The target, an Rv3235 family protein from Cellulomonadaceae: MAWAPRPVATAAPEPLTDPGDLARAIVVTAVEVLAGARPLGQLVRWLTPELHEHLADRRAAIGPVAGTVRRASARRATVCRVSDDVAEVTVVVHDGRAVRAAAVRLEVHRRRWRASVLEIY

The starting binder, a nanobody: QVQLQESGGGLVQAGGSLRLSCAASGRTISDYDMGWFRQAPGKEREFVAAIRWDGRFTKYVDSVKGRFTISRDNSKNTVYLEMNSLKPEDTAVYYCGAATISDEDKITESQFNYWGQGTQVTVSS

The two are predicted to dock like this:
């Protein structure tokens, strides 16, 4: 397990989350945000400010979304560790209507992963 | 940031019921998916139940389906776990967690940003 709560560690940082598991969750959440099924503010802690702004712009450009919004589901994630501080992850996600590919770049910031790139094709 | 405090644990006979509460402070839980995990001695923490921020979707581990019910009351900033038909296998420390991201097909501890300190549930035969 890559992550566990630590009741007594006063100086030791928590281990980094598995980048594949994190990327899956970020992508599913982002797809639902873009579809109008989740508030964008849920992602703010997981994105660079620049990516958050780009996602807000993309949501606005899509406009109102008609039809039934279903939950998104991640099918798989493929992780490429570029370095100890950078991971690039491809996620296969079903957005409620079709299977999509997503590309995520995760970068370590203050000992936590943060997404700096998110592209959904 | 949100702080979470579980309560309602205790000792109960098999077949009995308990209601766990998870009171949040610092921020409203209205923006968070909420969940319960449990950890028995010598075992890894396992997922029990989750409820979406808007309350419209819930998920349970198979072993508790039909017996446990997760709910949320955003006006009280509290999440509940109603546990019925309790079995000795349910004995564990139960933890409440709050998450801002979701993968309902693979619910993991890494999705949860905030945790309580846990409440002990002991089910005797």
């Amino acid at each position: 397990m890559a992550w566990a709560p630590r009741p007594v560690a006063t100086a030791a940082p928590e281990p980094l989350t598995d980048p594949g598991d994190l990327a899956r969750a970020i992508v599913v959440t982002a797809v639902e945000v873009l579809a109008g099924a989740r508030p964008l503010g849920q992602l703010v802690r997981w994105l660079t400010p620049e990516l958050h702004e780009h996602l807000a712009d993309r949501r606005a450009a899509i406009g109102p979304v008609a039809g039934t919004v279903r939950r998104a589901s991640a099918r798989r994630a493929t992780v490429c560790r570029v370095s100890d501080d950078v991971a690039e992850v491809t996620v296969v996600v079903h957005d409620g209507r079709a299977v999509r590919a997503a590309a995520v770049r995760l970068e370590v910031h203050r000992r936590r992963w943060r997404a700096s790139v998110l592209e959904i094709y | 940031q949100v702080q979470l405090q579980e309560s309602g644990g205790g000792l109960v006979q098999a077949g009995g019921s308990l209601r766990l509460s998870c009171a949040a402070s610092g921020r409203t839980i209205s923006d968070y998916d909420m969940g319960w995990f449990r950890q028995a001695p010598g075992k890894e923490r396992e997922f029990v139940a989750a409820i979406r921020w808007d309350g419209r979707f819930t998920k349970y581990v198979d072993s508790v389906k039909g017996r446990f019910t997760i709910s949320r009351d955003n006006s009280k900033n509290t999440v509940y776990l109603e546990m019925n038909s309790l079995k000795p296998e349910d004995t564990a420390v139960y933890y409440c967690g709050a998450a801002t991201i979701s993968d309902e097909d693979k619910i993991t501890e890494s999705q949860f940003n905030y945790w309580g300190q846990g409440t002990q549930v002991t089910v005797s035969s």

The target site includes helical residues from Asp21 to Glu32 and Gln42 to Trp46, a strand from Ser73 to Arg75, and loop residues such as Thr17, Arg38 and Arg71. Numbering runs sequentially along each chain, with no antibody scheme. All structures and binding effects here are computed, not measured. Each mutant is made from, and compared with, the parent, meaning the best design so far.

## Mutant 1

How does N113E, in CDR3, rate as a change to binding? It is predicted to be highly beneficial. Asn113 lay against target Trp46, whereas the glutamate forms a salt bridge with target Arg45, a pairing of opposite charges that plausibly explains the gain. Contacts also shift elsewhere: binder Arg52 gains a hydrogen bond to the backbone of target Arg70, and binder Thr100 loosens its hold on target Gln42. This mutant becomes the parent.

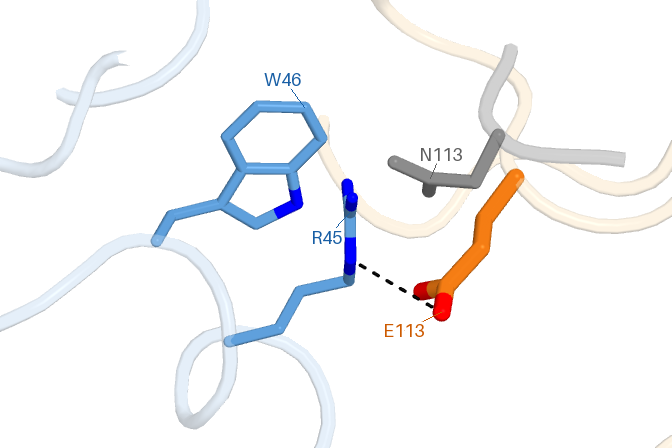
N113E near target Arg45 and Trp46, with the old side chain gray, the new one orange and target residues blue. These views use one predicted model apiece and draw its polar contacts as dashes; some don't hold up in repeat predictions, and the text doesn't count them.

## Mutant 2

Is S110D, in CDR3, a downgrade? No, it is predicted to be a lateral move. Serine rested on target Thr17, and aspartate adds a hydrogen bond there. Binder Asp105 meanwhile loses a salt bridge to target Arg71, perhaps offsetting it. The parent stays.

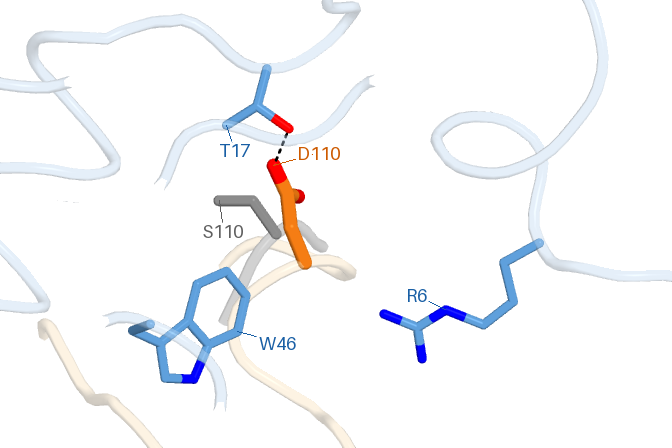
S110D with target Arg6, Thr17 and Trp46.

## Mutant 3

Do D103Y, E104D and K106E together improve, impair or maintain binding? They likely impair it severely. These CDR3 residues formed salt bridges with target Arg24, Arg71 and Asp21, respectively. The mutations remove a charge, shorten a side chain and reverse a charge. Any could matter, but the mutant has no reliable pose to inspect and is discarded.

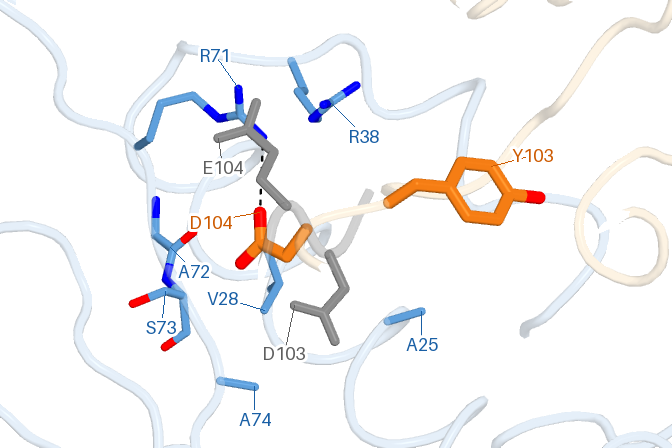
E104D and D103Y near target Ala25, Arg71 and Ser73.

## Mutant 4

Does combining Y32W, F57Y and I101P improve binding? No, predicted binding declines sharply. Tyr32 in CDR1 lay against target Gln42, Phe57 in CDR2 grazed target Arg71, and Ile101 in CDR3 nestled among target Ala25, Ile26, Thr29 and Trp46. Proline could spoil that largely hydrophobic fit, though it is not tested alone. No convincing complex emerges, and the parent stays.

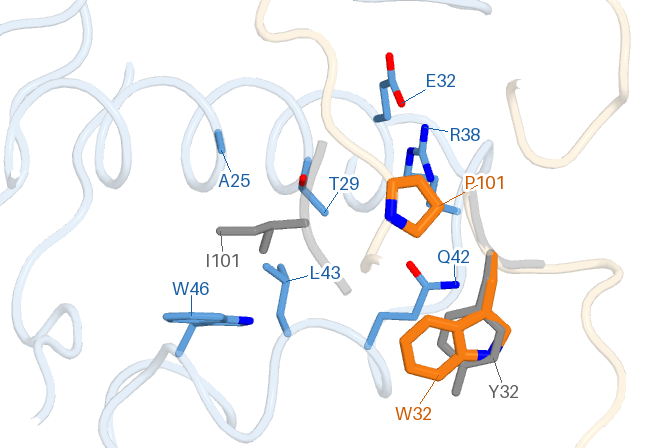
I101P and Y32W, laid onto the parent's pose, near target Thr29, Gln42 and Trp46.

## Mutant 5

With D33E, D103G and E104D introduced, is binding predicted to drop? Yes, steeply. Asp33 in CDR1, Asp103 and Glu104 paired with target Arg38, Arg24 and Arg71, respectively. Two acids change length and the third disappears, possibly disrupting those salt bridges. The new pose is too uncertain to tell, and the mutant is set aside.

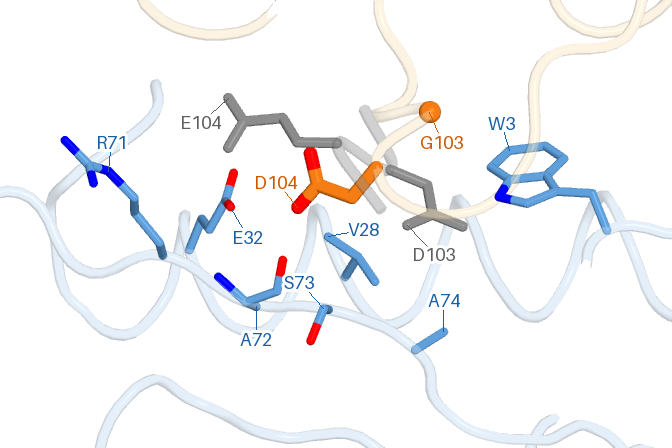
E104D and D103G near target Val28, Arg71 and Ser73.

## Mutant 6

How does S102F, in CDR3, rate? It is most likely beneficial. Both residues hydrogen-bond to target Thr29 through their backbone, and the ring adds no clear contact, so the contacts do not explain the gain. This mutant becomes the parent.

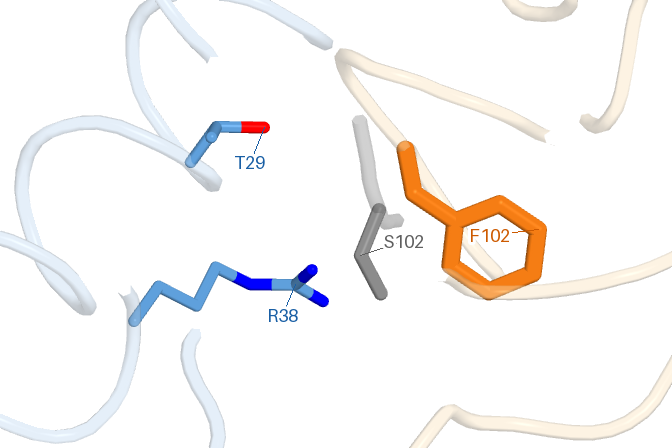
S102F with target Thr29 and Arg38.

## Mutant 7

Is the combination of Y32A, D103S and S110Y a downgrade? Yes, a large one by prediction. Alanine removes the ring that met target Gln42, serine cannot keep the salt bridge to target Arg24, and tyrosine adds bulk where Ser110 touched target Thr17. No dependable pose separates these effects, and the parent stays.

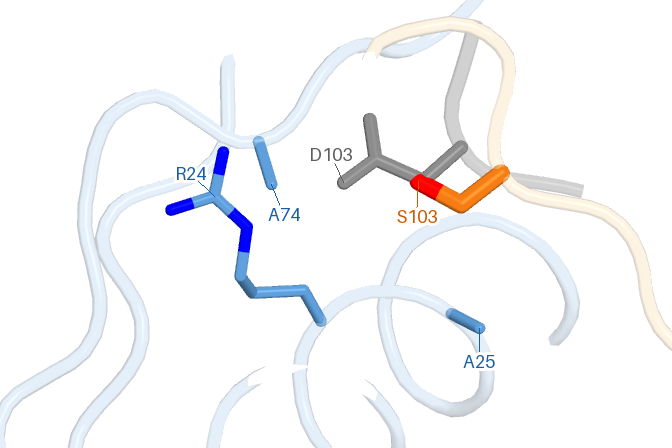
D103S with target Arg24, Ala25 and Ala74.

## Mutant 8

What do W53E, D103G and S110G do to binding? They likely impair it badly. Trp53 in CDR2 lay against target Val69, a nonpolar partner ill suited to glutamate. The glycines remove the side chains that met target Arg24 and Thr17. The mutant's placement is uncertain, no single cause stands out, and it is discarded.

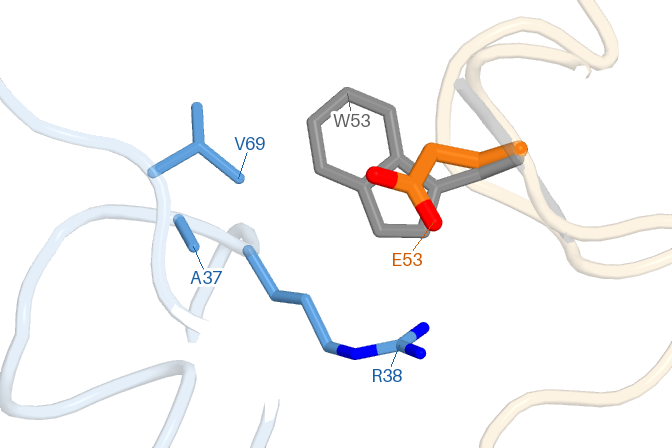
W53E, laid onto the parent's pose, with target Ala37, Arg38 and Val69.

## Mutant 9

Does combining E104D, D105W and S110D in CDR3 improve binding? Yes, predicted binding improves. Position 104 trades its salt bridge with target Arg71 for contact with target Ser73. Trp105, like the aspartate before it, only brushes the target's strand, and Asp110 hydrogen-bonds to target Thr17.

Elsewhere, binder Asp31 gains a hydrogen bond to target Gln42, and binder Arg52 switches its hydrogen bond from the backbone of target Arg70 to that of Ala72. No single mutation can take the credit, but the Glu104 salt bridge appears dispensable here. All three carry forward in the new parent.

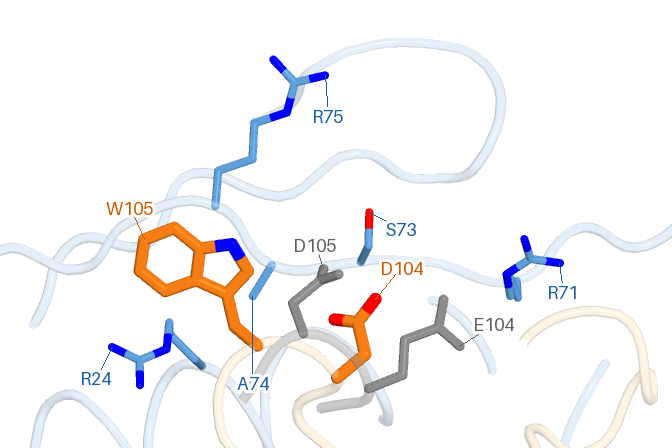
D105W and E104D near target Arg71, Ser73, Ala74 and Arg75.

## Mutant 10

With T100L, W105D and D110S in CDR3, is binding predicted to drop? Yes, heavily. Thr100 touched target Gln42 and hydrogen-bonded to target Trp46. Leucine cannot make that side-chain bond and, in a different pose, lies against target Thr17, Asp21, Leu22 and Trp46. The reverted positions 105 and 110 make no steady contact. The mutations share the blame, and the parent stays.

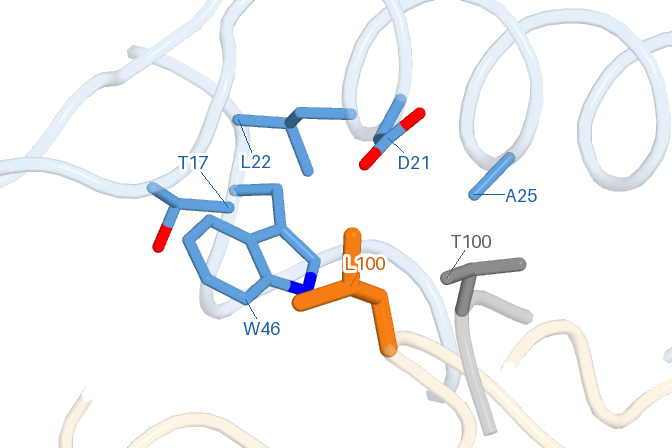
T100L, with the parent laid onto the new pose, near target Asp21, Leu22 and Trp46.

## Mutant 11

How do Y32Q, R52Y and E113G rate together? They are most likely very harmful. Arg52 in CDR2 formed a salt bridge with target Glu32 and a hydrogen bond to the backbone of target Ala72; tyrosine keeps only the contact with target Arg71. Binder Gln32 and Gly113 scarcely reach target Gln42 and Arg45, their predecessors' partners, and binder Trp53 loses its hydrogen bond to target Glu32. These losses probably add up, and the mutant is discarded.

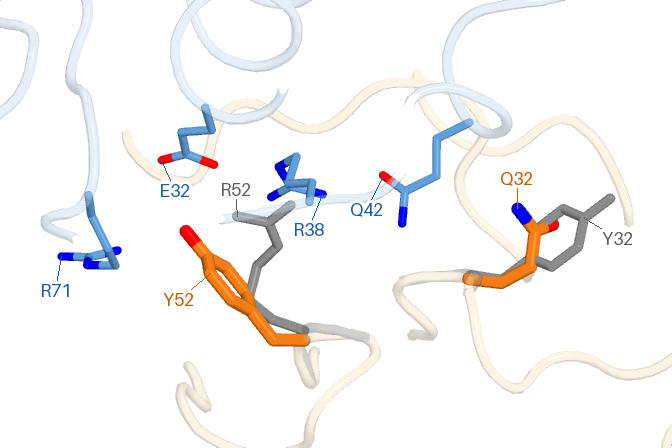
R52Y and Y32Q, with the parent laid onto the new pose, near target Glu32, Gln42 and Arg71.

## Mutant 12

Is E109M, in CDR3, a downgrade? No, predicted binding is essentially level. Glutamate formed a salt bridge with target Arg6, while methionine makes no lasting contact. That pair apparently contributes little, and the parent stays.

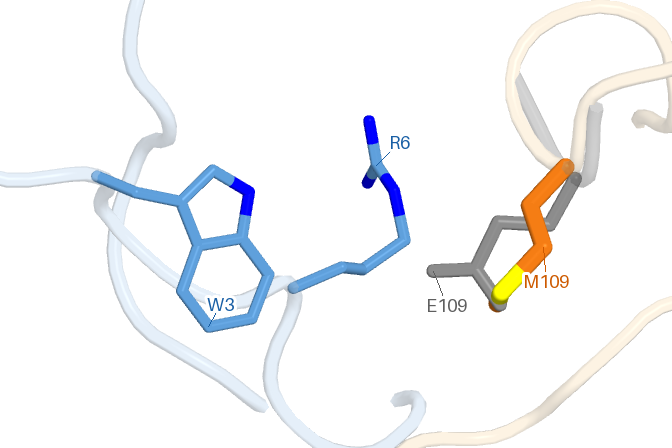
E109M with target Trp3 and Arg6.

## Mutant 13

Does D33V improve, impair or maintain binding? It likely impairs it greatly. Asp33 paired with target Arg38, despite the like charge of target Glu32 nearby. Uncharged valine yields no credible pose, suggesting that the salt bridge outweighs the repulsion. The parent stays.

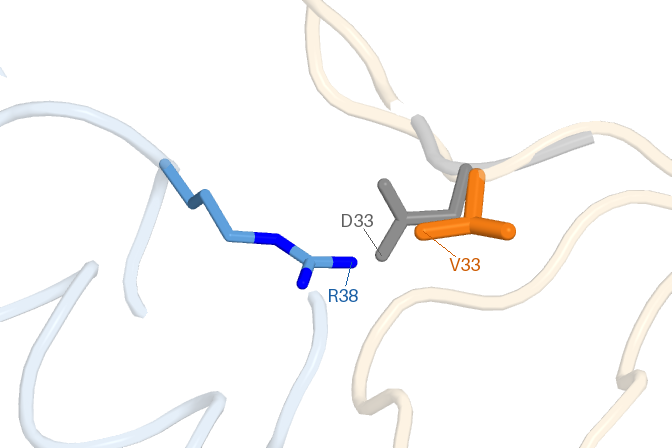
D33V, laid onto the parent's pose, with target Arg38.

## Mutant 14

Does R52L improve binding? No, predicted binding falls far, and no trustworthy pose remains. Although Arg52 sits near the positive charges of target Arg38 and Arg71, it bonds to target Glu32 and the Ala72 backbone. Leucine can do neither, which probably explains the loss and fits the result with R52Y. Arginine is kept.

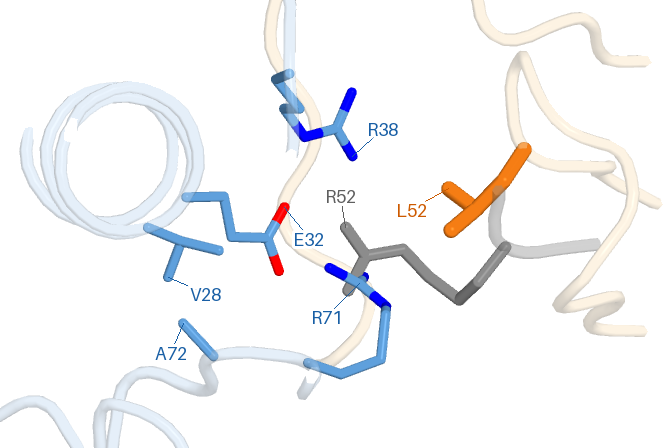
R52L among target Glu32, Arg38, Arg71 and Ala72.

## Mutant 15

With W53F, R56F and E113R introduced, is binding predicted to drop? Yes, markedly. Trp53 lay against target Ala37, Arg38 and Val69 through Arg71, and hydrogen-bonded to target Glu32; phenylalanine is smaller and lacks the ring NH. Arg56 in CDR2 only skimmed target Arg71, while E113R brings a like charge toward target Arg45. With no reliable pose, these remain suspicions, and the parent stays.

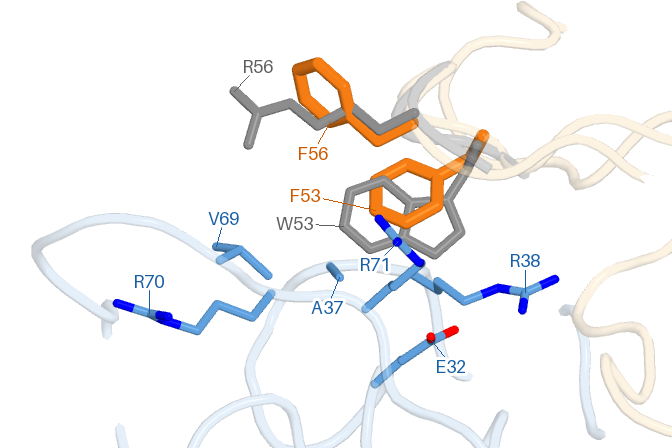
W53F and R56F, laid onto the parent's pose, near target Glu32, Arg38 and Arg71.

## Mutant 16

How do T100V, I101K and K106P, all in CDR3, rate? They are most likely very harmful. Valine lacks the hydroxyl suited to bonding with target Trp46, lysine puts a charge in the hydrophobic niche of Ile101, and proline gives up the salt bridge to target Asp21. Any could explain the lack of a convincing complex. The mutant is discarded.

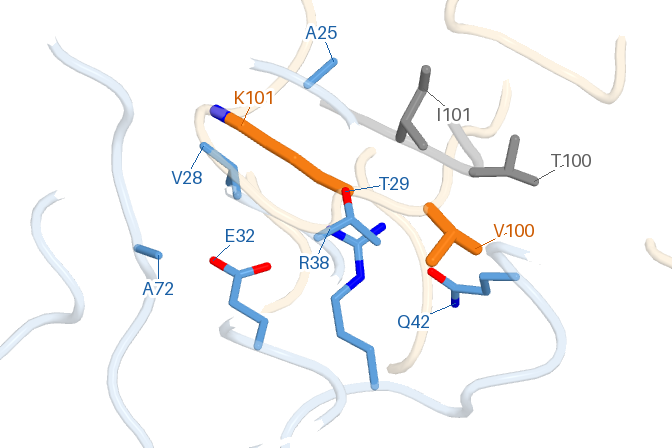
T100V and I101K, laid onto the parent's pose, near target Ala25, Thr29 and Gln42.

## Mutant 17

Is D110N a downgrade? No, it is predicted to be a lateral move. Asparagine keeps the hydrogen bond to target Thr17, so charge seems unnecessary here. The parent stays.

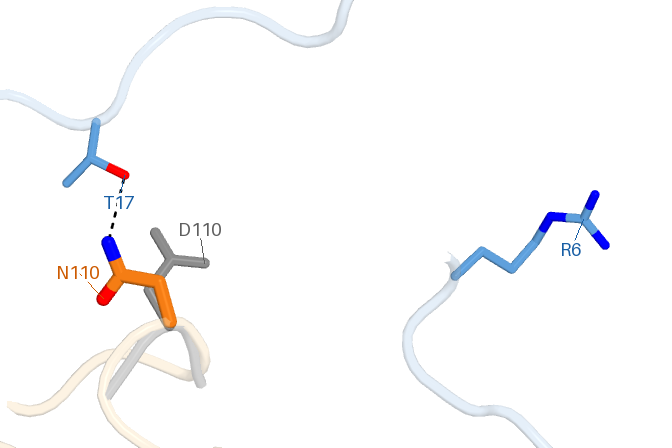
D110N with target Arg6 and Thr17.

## What the predictions favor

The best design is mutant 9, which carries S102F, E104D, D105W, S110D and N113E and is predicted to bind far better than the start: QVQLQESGGGLVQAGGSLRLSCAASGRTISDYDMGWFRQAPGKEREFVAAIRWDGRFTKYVDSVKGRFTISRDNSKNTVYLEMNSLKPEDTAVYYCGAATIFDDWKITEDQFEYWGQGTQVTVSS

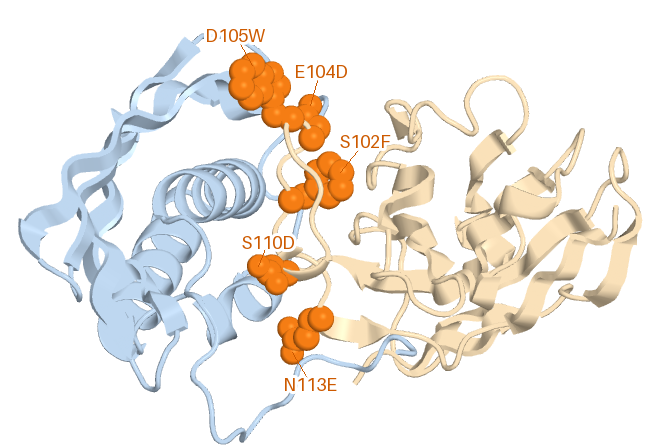
The final complex, with the target pale blue, the binder pale orange and side chains that differ from the start as orange spheres.

The predictions favor matched charges, most clearly binder Asp33 opposite target Arg38, binder Arg52 opposite target Glu32, and binder Glu113 beside target Arg45, although that last pair no longer shows a salt bridge in the final model. Phenylalanine is preferred to serine at binder position 102, for unclear reasons.

Evidence from combined mutations also supports keeping the binder's large aromatic Trp53, hydrogen-bonding Thr100, hydrophobic Ile101, and the Asp103 and Lys106 that pair with target Arg24 and Asp21. Binder position 109 tolerates losing its charge, and position 110 accepts small polar side chains. The changes to avoid are hydrophobic replacements at binder positions 33 and 52 and, less certainly, proline or charge at 101 and loss of the acid at 103.